Scientist: The target is a MerR family transcriptional regulator from Flavobacterium, possibly just one domain of it.

Its sequence is: MSMKRMLSIEEYCKLHGTESKFLLELEQNGLIEIVVENSAHYISVEKLQDLERYRIWHYELNVNIEGIDIIENLLEKQRFFQEEIGRLRNRLGVYESDGDL

Our starting minibinder, 75 residues long, is: SIPGETDAEREARQRRIGQNVIRALAREVDVLEEYLDALEALEEISPELEEELAEVEQDYSDAVQEAEAEVAANH

Predicted starting complex, target first:
Amino acid sequence: MSMKRMLSIEEYCKLHGTESKFLLELEQNGLIEIVVENSAHYISVEKLQDLERYRIWHYELNVNIEGIDIIENLLEKQRFFQEEIGRLRNRLGVYESDGDL
Amino acid sequence: SIPGETDAEREARQRRIGQNVIRALAREVDVLEEYLDALEALEEISPELEEELAEVEQDYSDAVQEAEAEVAANH
């Protein structure tokens, strides 16, 4: 059974009215992954949610590639801080019986 | 869309909105970092305070034992 969890770039761009140059720029900056198989270019299905966000930011909010990279860096920091805050709140609750800090 | 808006005006508005979204996200990340810093400082104080409390409790225990030994010695 084929584990085809990829969508061709041509199919994606046609479906969403998206320029293939934009997808190639995203890949060049490490924001998506393009896989070459049998001389065709594909985007993994796992990256489609990221690509949808980048497409919306770019075409609807006029965010360029540098801006997308900035947003991704900020989102990564947000996730890291939220996770660490959660861990510390749990530890402080154990320290302080009834822990209402 | 806005009536009477040109393509250039729409693109400028969209760019302004995008920049504002980025600024808002950056501010949120800064606030989260400040919150984490405050929690880390609080956690550091709590362990140190717990150690000081244990030392005071031991000192009280030692003083009580000494007083009891003195009472018994006057027996």

Where does it sit?

Colleague: Its first helix lies along a largely hydrophobic, helical target surface running from around Leu61 to Leu92. Nothing here is measured in a lab: the structures and the effect of every replacement are computed predictions.

Scientist: With p.Glu28Asp, p.Tyr35Asn and p.Glu43Ser, is the binder predicted to hold the target less or more avidly?

Colleague: Less avidly, with no reliable pose. Originally, Glu28 hydrogen-bonds to target Gln78, Tyr35 touches target Ile85 and hydrogen-bonds to Arg89, and Glu43 meets target Leu88 and Leu92 while forming a salt bridge with Arg91. The shorter side chains may all fall short. We keep the starting design.

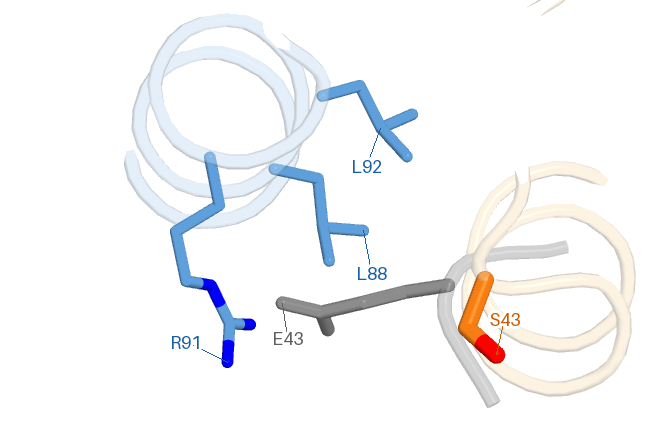
The p.Glu43Ser replacement near target Leu88, Arg91 and Leu92, with the old side chain gray, the new one orange and target residues blue. Each close-up shows one of several predicted models, with close polar atoms joined by dashes; the text follows the consensus of the predictions, so the two can differ.

Scientist: Is p.Glu28Asp with p.Leu32Phe harmful or helpful?

Colleague: Harmful, the prediction suggests, and the placement is again uncertain. Binder Leu32 nestles among target Gln78, Phe81, Gln82 and Ile85. A rigid ring might crowd them, or aspartate might miss Gln78. Neither replacement stays.

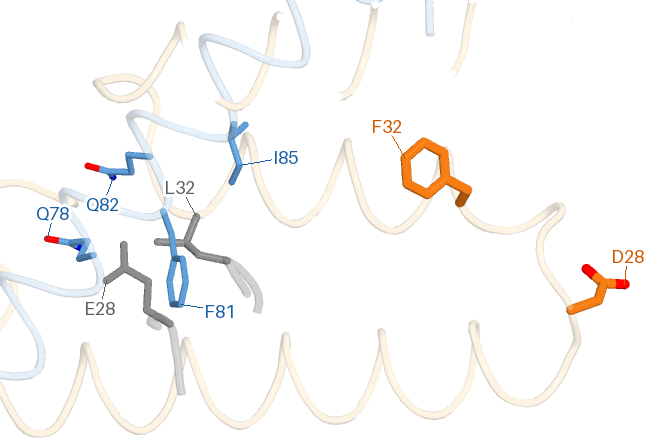
The p.Leu32Phe and p.Glu28Asp replacements, overlaid on the earlier pose, with target Gln78, Phe81, Gln82 and Ile85.

Scientist: Say we engineer in p.Glu40Arg. Gain, loss or no real change?

Colleague: A predicted gain, making this the best design so far. Glu40 rests against target Leu88, whereas arginine only grazes Leu88 and Glu84. A positive charge probably suits acidic Glu84 better, though no salt bridge appears in this design.

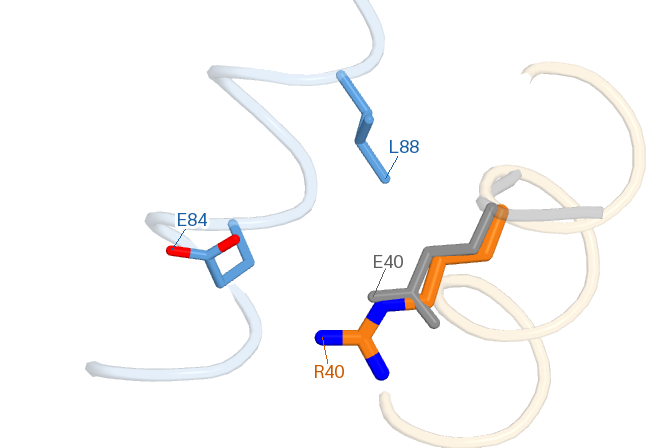
The p.Glu40Arg replacement beside target Glu84 and Leu88.

Scientist: Keeping Arg40, do p.Leu32Phe and p.Glu43Arg impair binding?

Colleague: Yes, predicted binding is badly impaired, leaving no dependable pose. The ring again enters Leu32's snug position, while arginine replaces the acidic partner of target Arg91 with a like charge. Either could be responsible, and both are dropped.

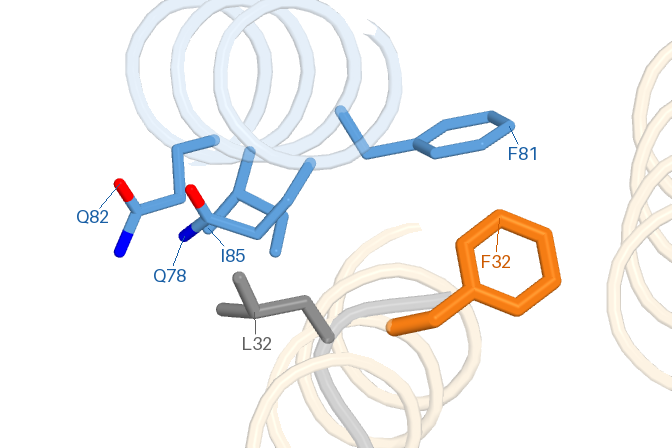
The p.Leu32Phe replacement among target Gln78, Phe81, Gln82 and Ile85.

Scientist: Good or bad for binding: p.Ala26Val with p.Tyr35Asn?

Colleague: Very bad, as modelled, so we discard both. Ala26 touches target Leu74 and Tyr35 covers target Ile85, but the variant cannot be placed reliably. Asparagine offers less hydrophobic surface, and both new residues favor helices less, which may contribute.

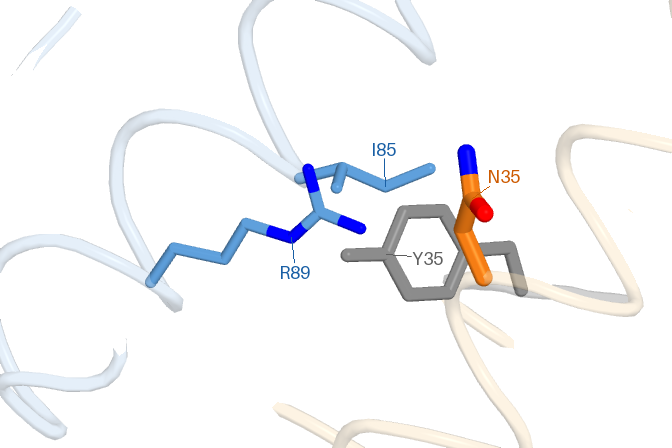
The p.Tyr35Asn replacement near target Ile85 and Arg89.

Scientist: Would p.Tyr35Trp with p.Glu43Arg bind less or more avidly than the best design so far?

Colleague: Far less avidly, by prediction, with no trustworthy pose. Tryptophan stays aromatic but may be too bulky beside target Ile85, and Arg43 could repel target Arg91. Their effects can't be separated, and neither is kept.

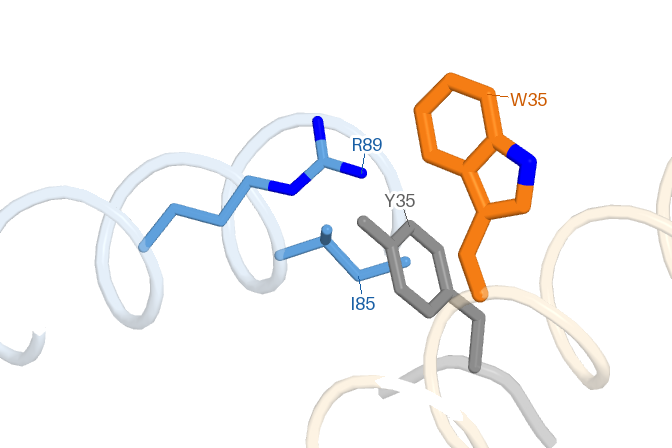
The p.Tyr35Trp replacement near target Ile85 and Arg89.

Scientist: Are p.Arg15Gln, p.Gly18Thr and p.Leu36Arg harmful or helpful together?

Colleague: Very harmful, apparently: the model finds no convincing pose, and all three go. Arg15 lies against target Asn62, Gly18 skims target Leu61 and Val63, and Leu36 packs against target Phe81, Glu84 and Ile85. Burying a charge at 36 is a plausible cause, though threonine could also crowd glycine's spot.

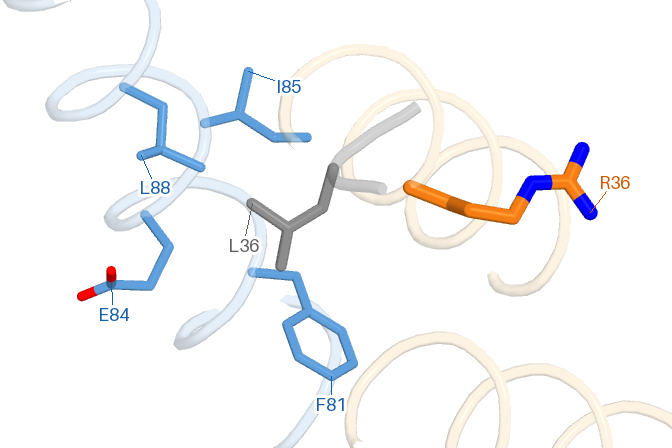
The p.Leu36Arg replacement among target Phe81, Glu84, Ile85 and Leu88.

Scientist: Suppose we introduce p.Arg15Asn and p.Glu50Asp. Gain, loss or no real change?

Colleague: A computed gain, and both carry forward. Asn15 keeps arginine's contact with target Asn62 and adds a hydrogen bond, as paired amides can. In the binder's second helix, Asp50 gives up glutamate's faint contact with target Tyr95. This design alone can't apportion the credit.

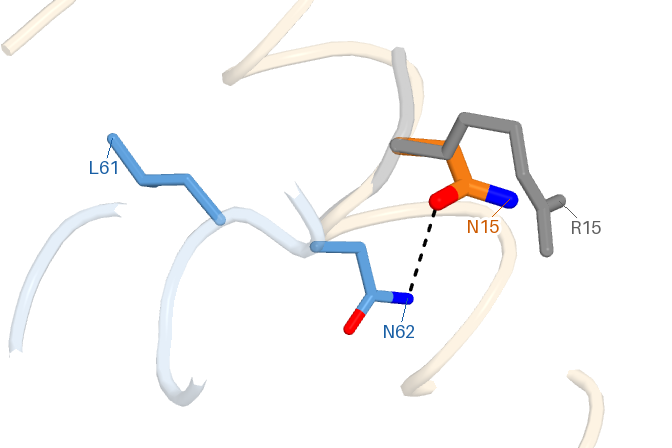
The p.Arg15Asn replacement beside target Leu61 and Asn62.

Scientist: Does reversing one of those, with p.Asp50Glu, impair binding?

Colleague: Yes, predicted binding is impaired, so Asp50 stays and evidently contributes. Neither residue touches the target consistently here, so the contacts don't explain why.

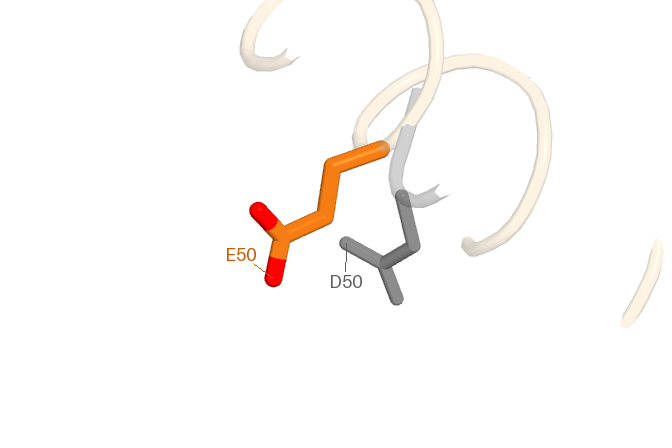
The p.Asp50Glu replacement, with the old binder overlaid on the new pose and no target residue close enough to draw.

Scientist: Is p.Leu39Phe good or bad for binding?

Colleague: Very bad in the prediction, which no longer settles on a pose. Leu39 fits against target Ile85, Leu88 and Leu92. Phenylalanine is hydrophobic too, so its size and flat shape are the likely problem. Leucine stays.

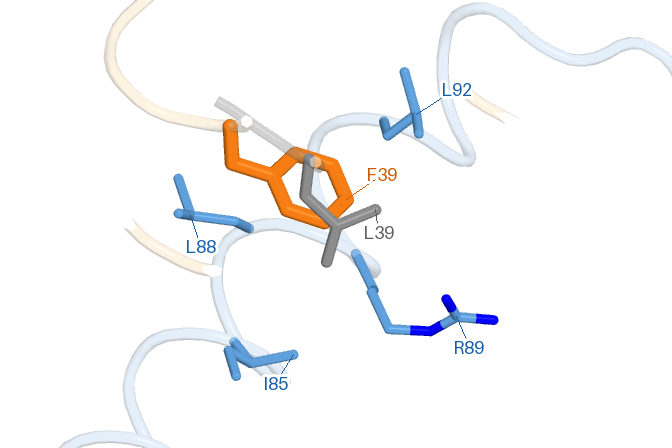
The p.Leu39Phe replacement among target Ile85, Leu88, Arg89 and Leu92.

Scientist: Does the p.Glu43Met variant bind less or more avidly?

Colleague: Less avidly, as computed, so we retain glutamate. Methionine touches target Arg91 and Leu92, but loses the Leu88 contact and the salt bridge to Arg91. Its hydrophobic contacts seem not to compensate.

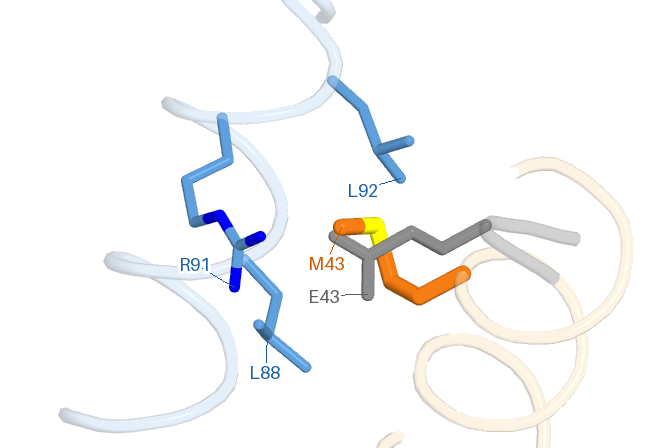
The p.Glu43Met replacement near target Leu88, Arg91 and Leu92.

Scientist: Harmful or helpful: p.Leu32Pro?

Colleague: Very harmful, according to the model, with no credible pose, so Leu32 remains. Proline lacks the backbone hydrogen a helix needs. It probably distorts the binding helix while removing leucine's packing against target Gln78, Phe81, Gln82 and Ile85.

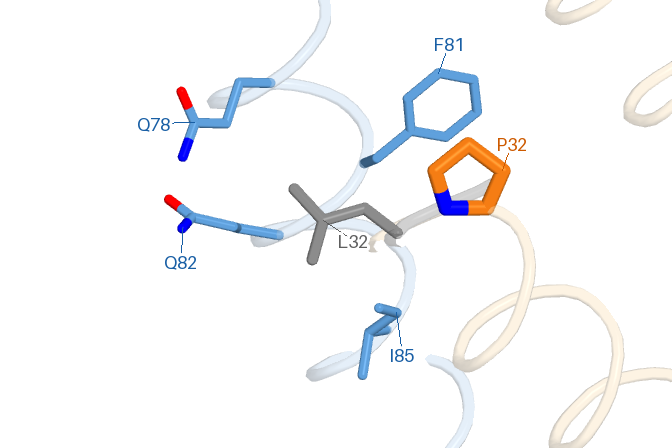
The p.Leu32Pro replacement among target Gln78, Phe81, Gln82 and Ile85.

Scientist: Say we combine p.Asn15Arg, p.Leu42Glu and p.Gln65Ala. Gain, loss or no real change?

Colleague: A large predicted gain, giving the best design so far. The restored Arg15 only brushes target Leu61 and Asn62, losing the hydrogen bond, and binder positions 42 and 65 make no lasting target contact before or after.

Elsewhere, binder Arg40 gains a salt bridge to target Glu84, Leu25 reaches target Gln78, and Ala67 meets target Leu61. Binder Ile17 leaves Leu61, and Glu43 loses its bridge to Arg91. The binder may sit slightly differently, but no single replacement can take the credit.

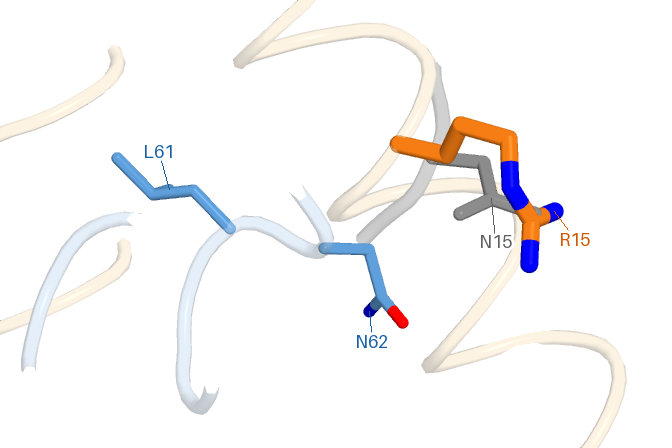
The p.Asn15Arg replacement beside target Leu61 and Asn62.

Scientist: On that background, do p.Ile22Thr, p.Glu28Lys and p.Glu33Ile impair binding?

Colleague: No, predicted binding is left about intact. Thr22 still touches target Ile71, Lys28 hydrogen-bonds to target Gln78 and also packs against it, and Ile33 still meets target Phe81. Glutamine's neutral amide can partner either charge, which may explain the tolerance at 28. Binder Arg40 loses its salt bridge, and with no net gain we adopt none of them.

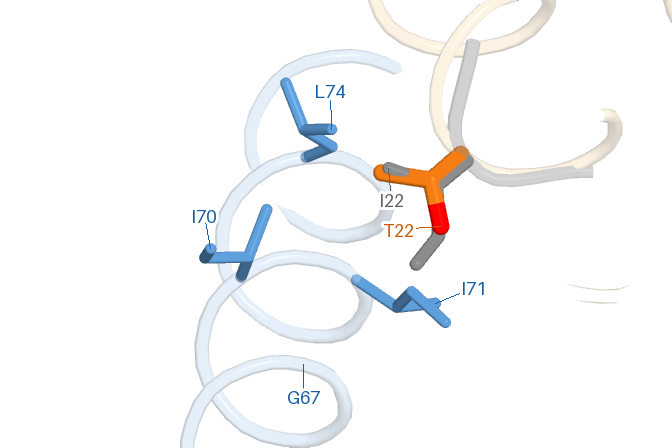
The p.Ile22Thr replacement near target Gly67, Ile70, Ile71 and Leu74.

Scientist: What about p.Ala26Arg, good or bad?

Colleague: Neither, in the prediction. Arginine contacts target Leu74 just as alanine does, presumably through its hydrocarbon stem, with the charge pointing toward solvent. We stay with Ala26.

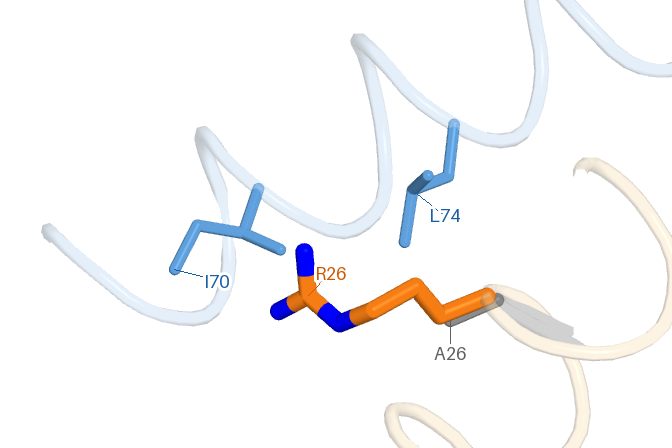
The p.Ala26Arg replacement beside target Ile70 and Leu74.

Scientist: With p.Glu28Phe, p.Val29Gln and p.Leu36Ile, is the target held less or more avidly?

Colleague: Less avidly, the model predicts, so none is retained. Phe28 packs against target Gln78 without the hydrogen bond. Gln29 keeps target Leu74, Lys77 and Gln78, and bonds to Gln78's backbone, but loses Phe81. Ile36 keeps leucine's partners.

Binder Leu25 and Leu32 also lose Gln78, and Ala26 loses Leu74. New packing of binder Arg40 on target Glu84 and His75 on target Glu60 apparently cannot offset the looser center.

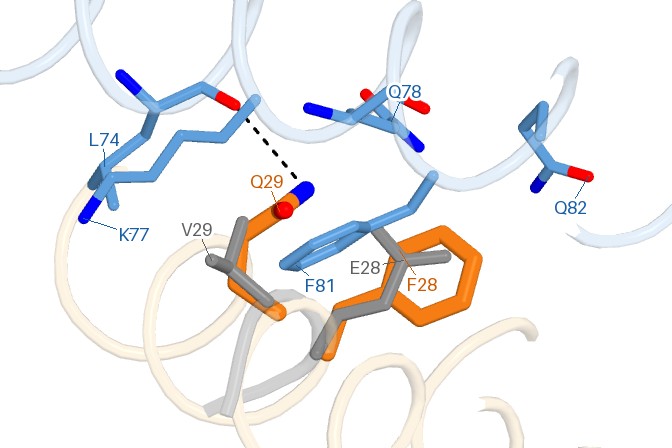
The p.Val29Gln and p.Glu28Phe replacements with target Leu74, Lys77, Gln78, Phe81 and Gln82.

Scientist: Are p.Ala26Leu, p.Ala67Met and p.Val71Leu harmful or helpful?

Colleague: Harmful, going by the prediction. The larger residues keep the same target partners: Leu74 for position 26, Leu61 for 67, and Ile56, Glu60 and Leu61 for 71. Binder Glu11 gains contact with target Asn62, but Gln14 loses target Glu60 and Glu70 loses target Leu61. Extra bulk on the second helix may nudge its neighbors away, though no replacement is isolated. All three are dropped.

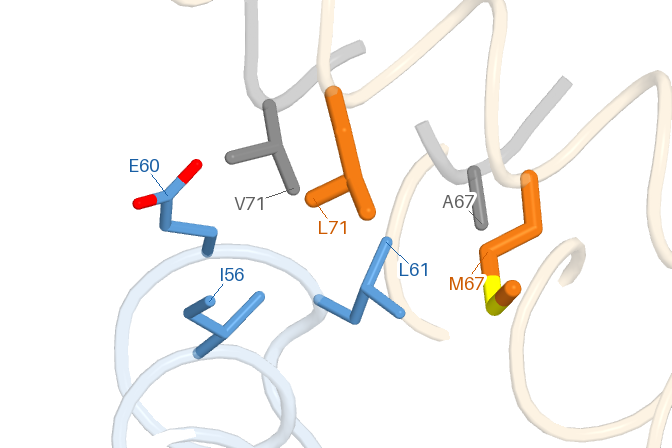
The p.Val71Leu and p.Ala67Met replacements near target Ile56, Glu60 and Leu61.

Scientist: Which design is best overall?

Colleague: The one carrying p.Glu40Arg, p.Leu42Glu, p.Glu50Asp and p.Gln65Ala, with Arg15 restored. It has a confidently modelled interface and is predicted to bind far better than the start.

Its sequence is: SIPGETDAEREARQRRIGQNVIRALAREVDVLEEYLDALRAEEEISPELDEELAEVEQDYSDAVAEAEAEVAANH

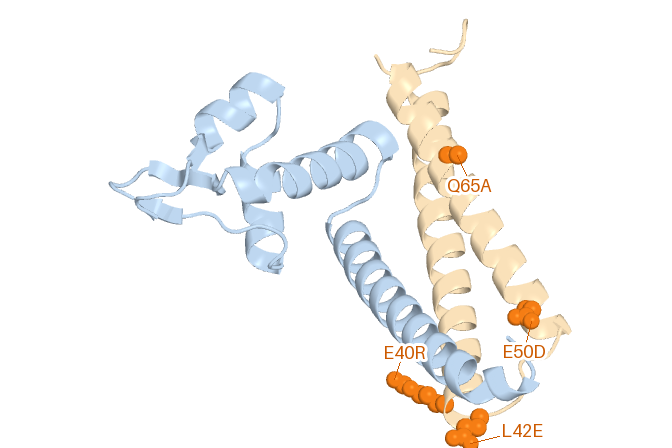
The final complex, with the target pale blue, the binder pale orange and side chains that differ from the start as orange spheres.

Scientist: So what does this target want from a binder?

Colleague: The predictions favor an unbroken helix with moderately sized hydrophobic residues at 25, 29, 32, 36 and 39, plus Tyr35, covering the target from Leu74 to Leu88. Around target Leu61, they favor binder Gln14 and Glu70 alongside compact Ala67 and Val71.

At the edges, they favor arginine at 40 near target Glu84 and a long hydrogen-bonding side chain at 28 for target Gln78. Glutamate at 43 beats methionine, although its salt bridge doesn't persist, and Asp50 helps for unclear reasons. Positions 22, 26 and 33 appear to tolerate some variation.

They argue most clearly against proline at 32 and phenylalanine at 39. Phenylalanine at 32, polar or charged residues at 29 or 36, arginine at 43, replacing Tyr35 and enlarging 67 or 71 also look unfavorable, but that evidence comes only from combined replacements.